Biochemist: The target is a Crp/Fnr family transcriptional regulator from a Hyphomicrobiaceae bacterium, possibly just one domain. The site is mostly helical, with some strand and loop residues.

The target sequence is MNSNTQARFDILTYAAARHLPRITIGAGDKLFLKGETADAMYVVVSGTIEVLMFGRILERVGRGGIVGEMALIDGDARCAAALTECDTEVIAIARDTFLDMVREEPKLALAVLHVMAQRLRAATKAAASARHDCDHMEKS

The starting 63-residue minibinder is SSADELYEKILKIAEESLESAEKMNPDEAIEVLKEFMKLKVKFFKMLDKEIDEDEEEEEEEEE

Predicted complex (target, then binder):
């Protein structure tokens, strides 16, 4: 058994063991929209959630991934839309529940931080690619 | 660039937190997350500003 797997902390298994609320969303529906007030985040149990920003799919989030972590930040509304690509099931984690989970297992905070850092790098690359469309402007 | 500098700062926070995981109490872990969230908000604001300032992208004045 290799115990040294990076980001091996399994958020989904941990959250599932707590018997938290599960939400089922049909294909082509919304988990949340940009601008909505939120105080929860979600872990994907099954299916796929598309995160949209600027009219584009920024990323697809499958089993074990998180969305809506912004609910842990003071005062901001949702900055993106989250839509289902297929029938999807998620576990809802309210702010206070998340804080309790971190108190029991601080590695949860580190796992979430790591995922968010990777997401920010992806967003940086997407923005740079949009700016590189200047090549098309020069030809046109 | 500012976005690259912010990303590297975020990675450094994550690495330092991982190295301190056995010594980190829950309140410290929550504060790291809060600081990261502030950087995330600042990052998205910079990204929106750069997109809005995409000059010459559109010849307004209805050409």
């Amino acid at each position: 058994m290799n115990s040294n797997t990076q980001a091996r902390f399994d958020i989904l298994t941990y959250a599932a063991a707590r018997h938290l609320p599960r939400i089922t969303i049909g294909a082509g529906d919304k988990l949340f929209l940009k601008g909505e007030t939120a105080d929860a985040m979600y872990v994907v149990v099954s299916g796929t959630i598309e995160v949209l920003m600027f009219g584009r799919i920024l990323e697809r989030v499958g089993r074990g991934g998180i969305v809506g972590e912004m609910a842990l930040i003071d005062g901001d509304a949702r900055c993106a839309a989250a839509l289902t690509e297929c029938d999807t099931e998620v576990i809802a984690i309210a702010r206070d529940t998340f804080l309790d989970m971190v108190r029991e297992e601080p590695k949860l905070a580190l796992a979430v931080l790591h995922v968010m850092a990777q997401r920010l790098r992806a967003a940086t690359k997407a923005a740079a690619s949009a700016r590189h469309d200047c090549d098309h402007m020069e030809k046109s | 660039s500012s976005a690259d500098e912010l990303y590297e700062k975020i990675l450094k926070i994550a690495e330092e937190s991982l190295e301190s995981a056995e010594k980190m109490n829950p309140d410290e872990a929550i504060e790291v997350l809060k600081e990261f969230m502030k950087l995330k908000v600042k990052f998205f604001k910079m990204l929106d500003k750069e997109i809005d300032e995409d000059e010459e992208e559109e010849e307004e004045e209805e050409e």

Structural biologist: Every structure and binding change we discuss is a computed prediction, not an observation.

Biochemist: The best design so far is our template. Is S17A+L18V+I51V+E56M, with two changes in each binder helix, predicted to be a stronger or weaker binder?

Structural biologist: Neither; it is about equivalent. Both designs lack a reliable placement on the target, so contacts cannot be assigned. The start remains the template.

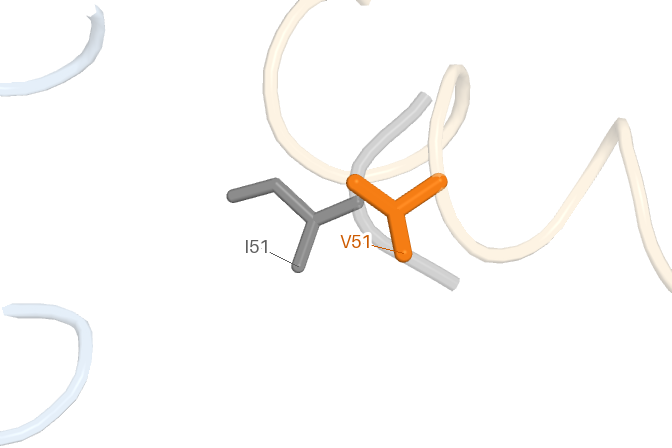
I51V, with the old binder laid onto the new pose, the old side chain gray and the new orange; target residues, blue in close-ups, are too distant to appear. In every panel, a dashed line is a polar contact in that particular model; the text goes by what most predictions agree on, which may be fewer bonds.

Biochemist: Would L11S+M24I+P26L+A29K, spanning helix 1, the loop and helix 2, alter predicted binding?

Structural biologist: Yes, it weakens, so we drop it. With neither design placed reliably, contacts cannot say why.

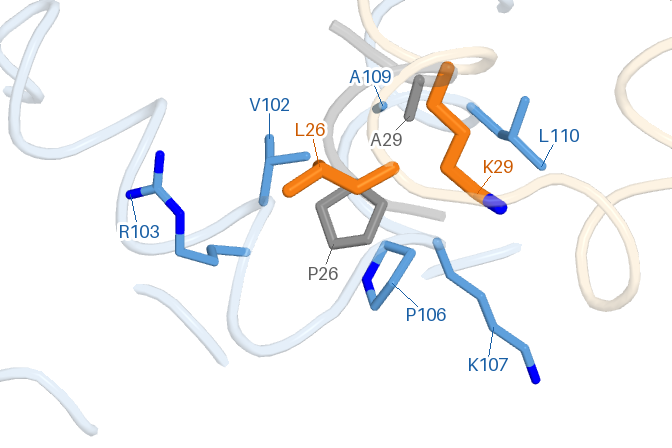
P26L+A29K near target Val102, Arg103, Pro106 and Ala109.

Biochemist: Could L11M+F43H+F44L, one change in helix 1 and two in helix 2, boost predicted affinity?

Structural biologist: Yes, it likely does, and this becomes the template. The binder now docks convincingly, with Met11 on target Ala117, His43 on target Leu120 and Leu44 on target Met53. Replacing two bulky phenylalanines may improve the fit, but no single change can take credit.

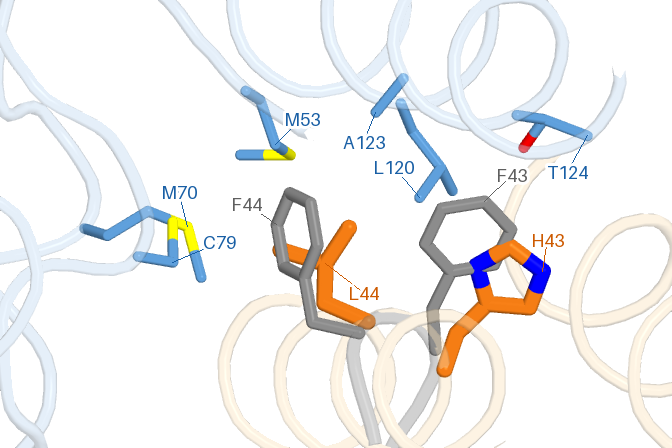
F43H+F44L near target Met53, Met70, Leu120 and Thr124.

Biochemist: Binder Tyr7 lies against target Leu120 and hydrogen-bonds to target Arg121, while Leu33 meets target Phe98, Ala109 and Leu113. Would Y7H+L33S make modelled binding worse or better?

Structural biologist: Worse, and the placement becomes uncertain. Small, polar serine probably suits that greasy patch poorly, though losing the tyrosine may also matter.

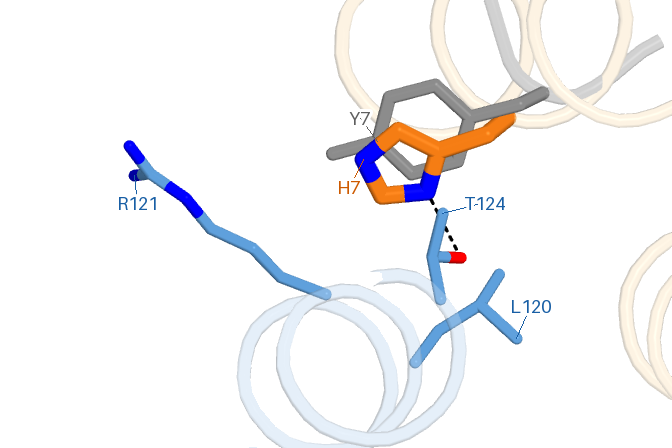
Y7H near target Leu120, Arg121 and Thr124.

Biochemist: Beside binder Leu33, Phe36 covers target Leu113, Met116 and Ala117. Could you check whether L33F+F36L gives the target a stronger predicted partner?

Structural biologist: It gives a weaker one, with no dependable docking. Both positions stay hydrophobic, which suggests that shape matters too.

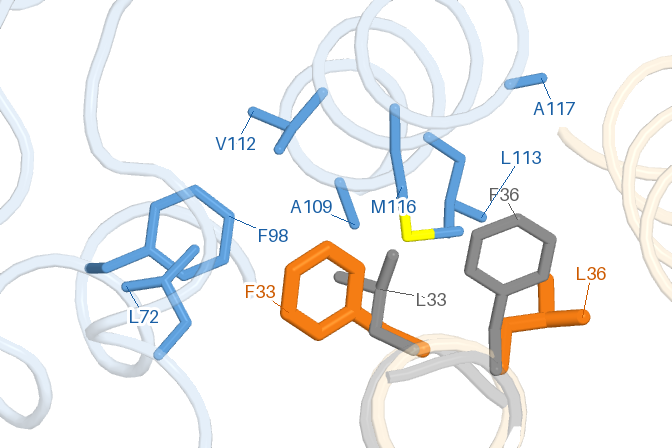
L33F+F36L near target Phe98, Leu113 and Met116.

Biochemist: In helix 2, Asp48 forms a salt bridge with target Lys34 and touches target Phe54, while Glu59 has no lasting contact. Does D48E+E59I send predicted binding up, down or leave it flat?

Structural biologist: Up, and both changes carry forward. Glu48 keeps the same partners and Ile59 finds none. Glutamate's longer reach might ease the salt bridge, but the contacts do not explain the gain.

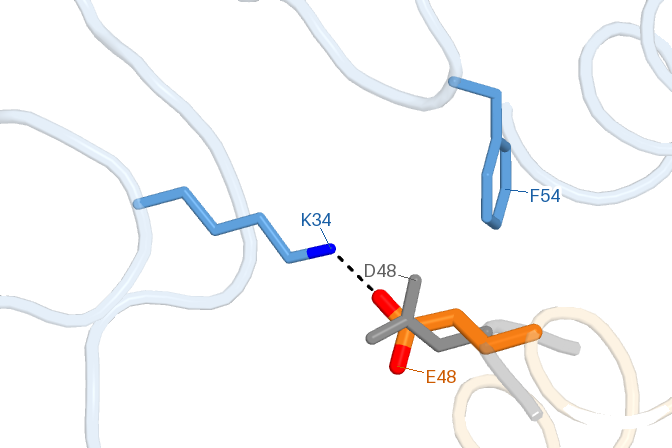
D48E near target Lys34 and Phe54.

Biochemist: Binder Phe36 sits by target Leu113, and Ile51 against target Phe54, Ala127 and Arg131. Which better describes F36A+I51M, a stronger or weaker predicted binder?

Structural biologist: A weaker one. Ala36 only grazes target Leu113 and Met116, and Met51 retains just target Phe54. Thinner packing at both positions probably outweighs new contacts elsewhere.

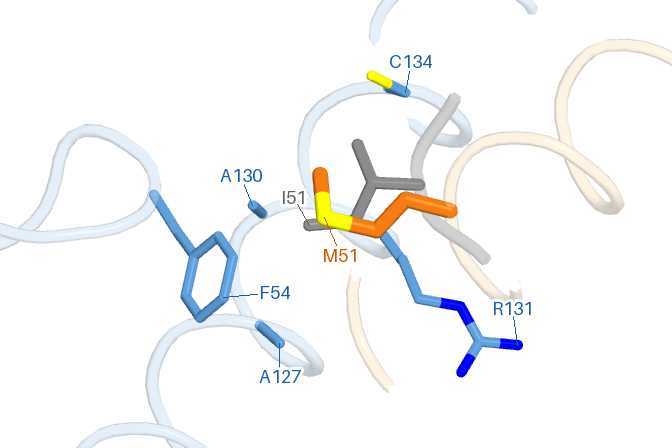
I51M near target Phe54, Ala127 and Arg131.

Biochemist: Binder Lys40 pairs with target Glu69 and touches target Met70 and Leu120. Leu47, like Ile51, meets target Phe54 and Ala127. Would K40V+L47G+I51L be expected to bind any differently?

Structural biologist: Yes, more weakly. Val40 keeps the packing without the salt bridge, Leu51 touches target Phe54, Ala130 and Arg131, and Gly47 loses contact. I suspect the glycine, which removes a hydrophobic side chain and can destabilize a helix, but its effect is not isolated.

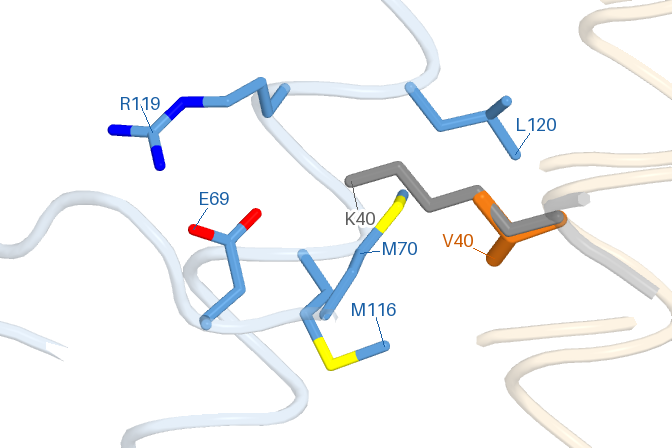
K40V near target Glu69, Met70 and Leu120.

Biochemist: In helix 1, Ala14 hardly reaches target Leu113 and Ala117. In helix 2, Leu33 sits among target Phe98, Ala109, Val112 and Leu113. Could A14Y+L33M raise computed affinity?

Structural biologist: Yes, it likely does, giving a new template. Tyr14 rests on target Leu113, His114 and Ala117 and hydrogen-bonds to that histidine, plausibly filling space alanine leaves empty. Flexible Met33 keeps leucine's partners and may contribute too.

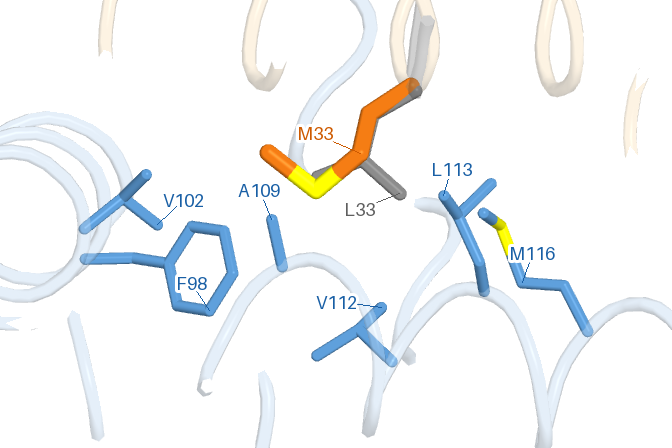
L33M near target Phe98, Ala109, Val112 and Leu113.

Biochemist: Binder Ile10 touches target Leu120, and Met37 contacts target Met70, Leu72, Ile73 and Met116. Hypothetically, would I10A+M37A bind worse or better?

Structural biologist: Better, by prediction, so both stay. Ala10 merely brushes target Leu120 and Ala37 keeps only target Ile73. However, binder Lys34 now reaches that isoleucine, and His43 hydrogen-bonds to target Thr124. Trimming may let neighboring side chains settle more favorably.

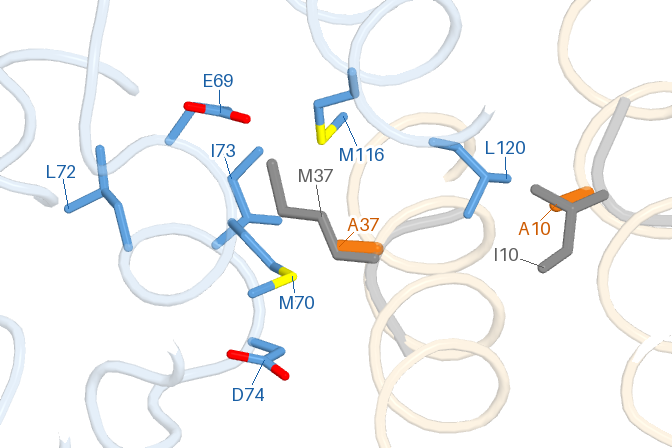
I10A+M37A near target Met70, Ile73 and Leu120.

Biochemist: Binder Tyr14 hydrogen-bonds to target His114, and Phe36 still covers target Leu113, Met116 and Ala117. Can you check whether Y14F+F36E makes a stronger predicted partner?

Structural biologist: It makes a far weaker one. Phe14 loses target His114, and Glu36 lies against target Leu113 and Met116. Burying a charge there is probably costly, and the missing hydrogen bond may add to it.

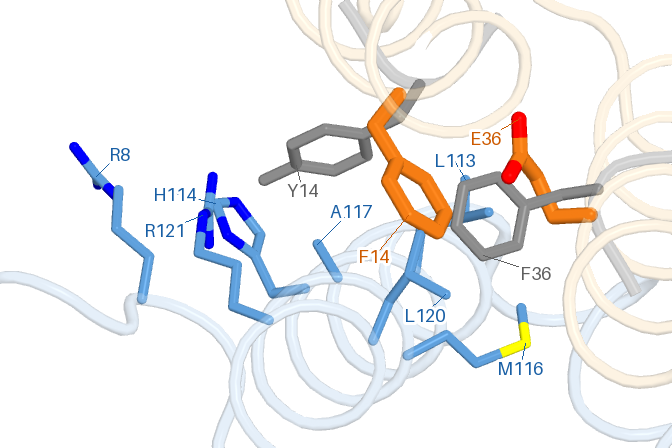
Y14F+F36E near target Leu113, His114, Met116 and Ala117.

Biochemist: Next to binder Phe36, Met33 now nestles among target Ile73, Phe98, Val102, Ala109, Val112 and Leu113. Up, down or flat: where does M33W+F36I take predicted binding?

Structural biologist: Far down, with no trustworthy placement. Tryptophan may overfill that pocket, and branched isoleucine may substitute poorly for a flat ring.

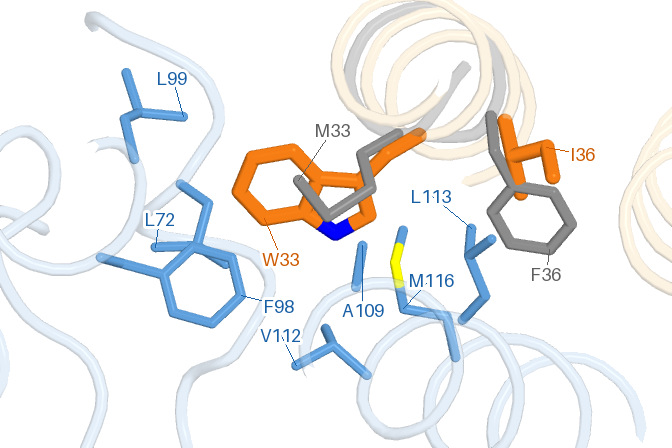
M33W+F36I near target Phe98, Val112, Leu113 and Met116.

Biochemist: Binder Ser17 skims target Leu110 and Leu113, and Val41 rests on target Met70. Is S17A+V41S modelled as stronger or weaker than the template?

Structural biologist: Stronger, and it takes over. Ala17 skims the same residues, while Ser41 lightly touches target Met70, Asp74 and Asp76. Binder Lys40 loses its salt bridge, so contacts offer no clear explanation. Alanine may stabilize helix 1, and serine may suit the acidic surroundings.

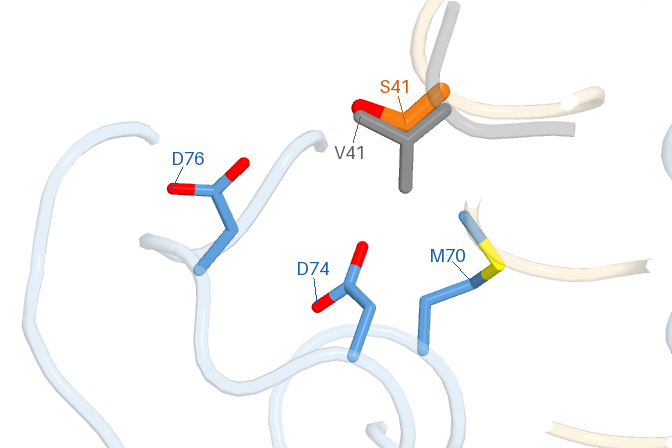
V41S near target Met70, Asp74 and Asp76.

Biochemist: Binder Met11 touches target Ala117, Ala29 grazes target Ala109, Lys34 sits near the similarly charged target Arg95, and Phe36 now also reaches target Leu120. Would M11G+A29V+K34G+F36W shift predicted binding?

Structural biologist: Yes, it becomes much weaker, and the docking is unresolved. Two glycines could loosen the helices, and tryptophan could crowd the interface.

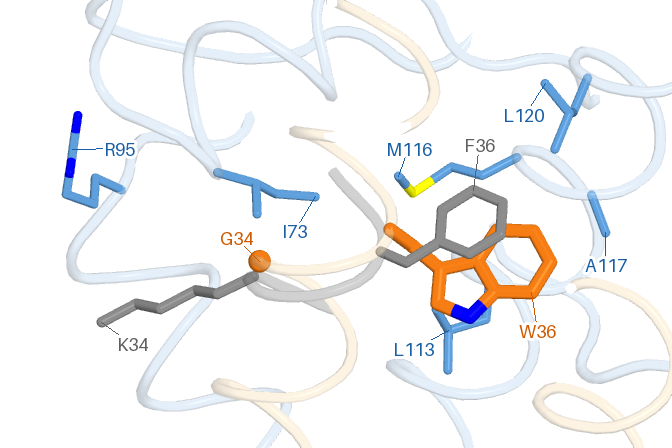
K34G+F36W near target Ile73, Arg95, Leu113 and Met116.

Biochemist: Binder Ala37 contacts target Met70 and Ile73, and His43 leans on target Leu120. Could A37H+H43T boost expected affinity?

Structural biologist: No, it likely stays level, so the template stands. His37 hydrogen-bonds to target Asp76 and the backbone of target Met70, and Thr43 keeps target Leu120. Binder Lys45 loses its salt bridge to that aspartate, perhaps cancelling any gain.

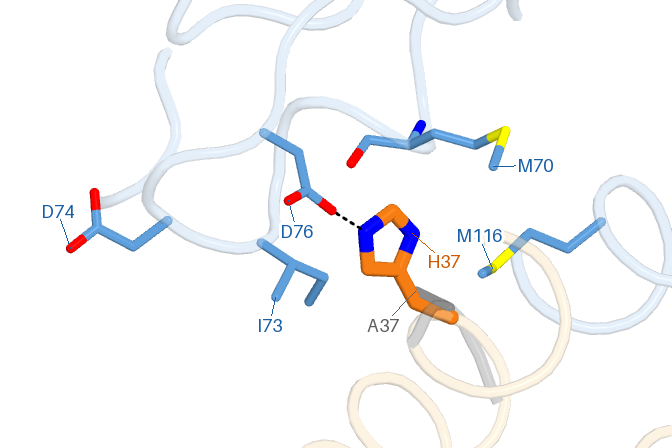
A37H near target Met70, Ile73 and Asp76.

Biochemist: Binder Ala29 still grazes target Ala109, and Lys34 faces target Arg95. Lys40 contacts target Met70, Met116, Arg119 and Leu120, and Ile51 meets target Phe54, Ala127 and Arg131. Would A29L+K34L+K40G+I51L make computed binding worse or better?

Structural biologist: Better, and all four carry forward. Leu29 reaches target Pro106 and Ala109, Leu34 meets target Ile73, and Leu51 adds target Ala130. Gly40 makes little contact, but Ser41 gains a hydrogen bond to target Asp74. Broader hydrophobic packing and less charge repulsion plausibly outweigh losing Lys40.

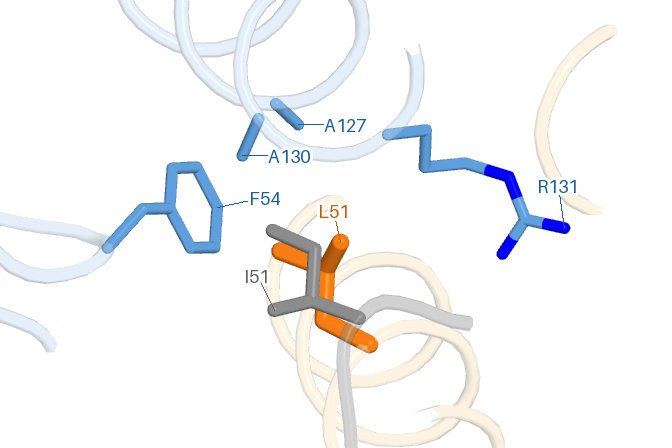
I51L near target Phe54, Ala127, Ala130 and Arg131.

Biochemist: At the start of helix 2, Pro26 touches target Arg103, while Met33 fills its hydrophobic pocket. Could you check whether P26L+M33W is a stronger modelled partner?

Structural biologist: It is a far weaker one. Leu26 adds target Val102, but Trp33 keeps only target Ile73, Phe98 and Leu113, and binder Asp27 loses its salt bridge to target Arg103. Both variants containing Trp33 fare badly, suggesting excess bulk, though neither isolates it.

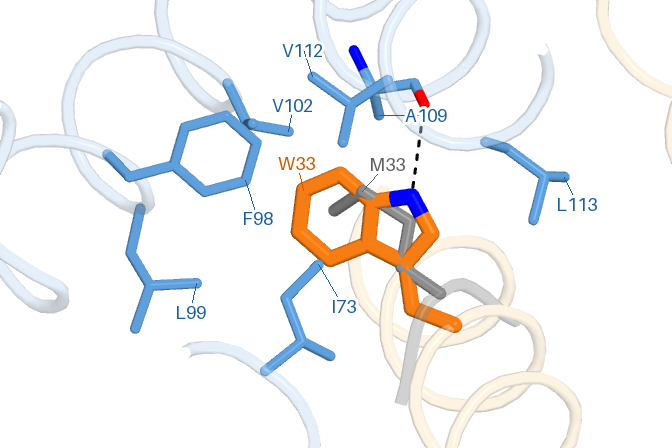
M33W near target Ile73, Phe98, Val102 and Leu113.

Biochemist: Binder Ala21 touches target Leu110, Phe36 covers its patch around target Met116, and Asp27 and Asp54 pair with target Arg103 and Arg131, respectively. Is predicted binding up, down or flat for A21V+D27F+F36I+D54Y?

Structural biologist: Down. Val21 keeps its partner, Phe27 has no stable contact, and Ile36 retains only target Met116. Tyr54 touches target Arg131 and Cys134 and hydrogen-bonds to target Asp135, apparently too little to replace the salt bridges and ring packing.

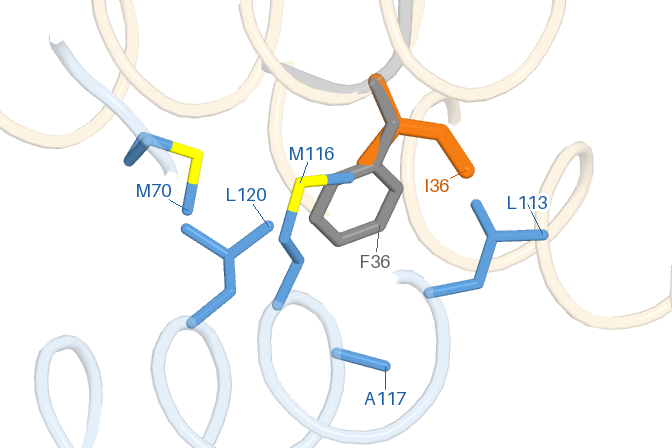
F36I near target Leu113, Met116, Ala117 and Leu120.

Biochemist: Which design is best overall?

Structural biologist: The template that gains A29L+K34L+K40G+I51L, predicted to bind far better than the start, with a confidently modelled interface. Its sequence is SSADELYEKAMKIYEEALESAEKMNPDELIEVMLEFAKLGSKHLKMLEKELDEDEEEEIEEEE

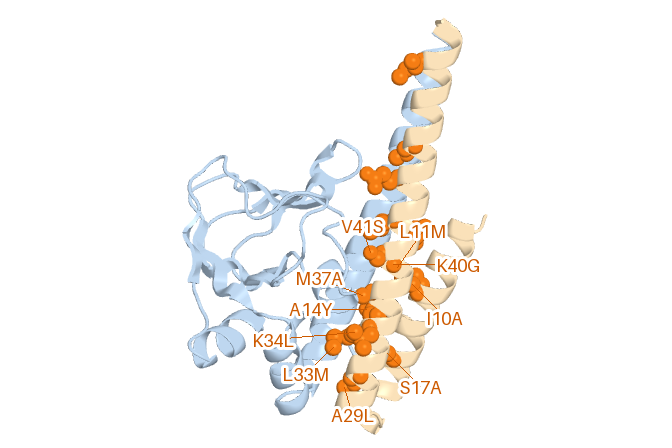
The whole final complex, with the target pale blue, the binder pale orange and side chains differing from the start as orange spheres.

Biochemist: So what does this target want from a binder?

Structural biologist: The predictions favor a closely fitted hydrophobic core: flexible Met33 in the pocket by target Phe98, Phe36 over target Leu113 and Met116, and Tyr14 reaching target His114. Binder Tyr7, Met11 and His43 gather around target Leu120, and leucines at 29, 34, 44, 47 and 51 extend the packing. At the edges, they favor Ser41 beside target Asp74 and complementary charges, with binder Asp27, Lys45, Glu48 and Asp54 facing target Arg103, Asp76, Lys34 and Arg131, respectively.

Because the changes come in groups, individual preferences remain inferences. Still, every variant replacing binder Phe36 is predicted to bind worse. The predictions also disfavor serine or aromatic rings at 33, stripping the side chain from 47, and trading the outer salt bridges for aromatic bulk.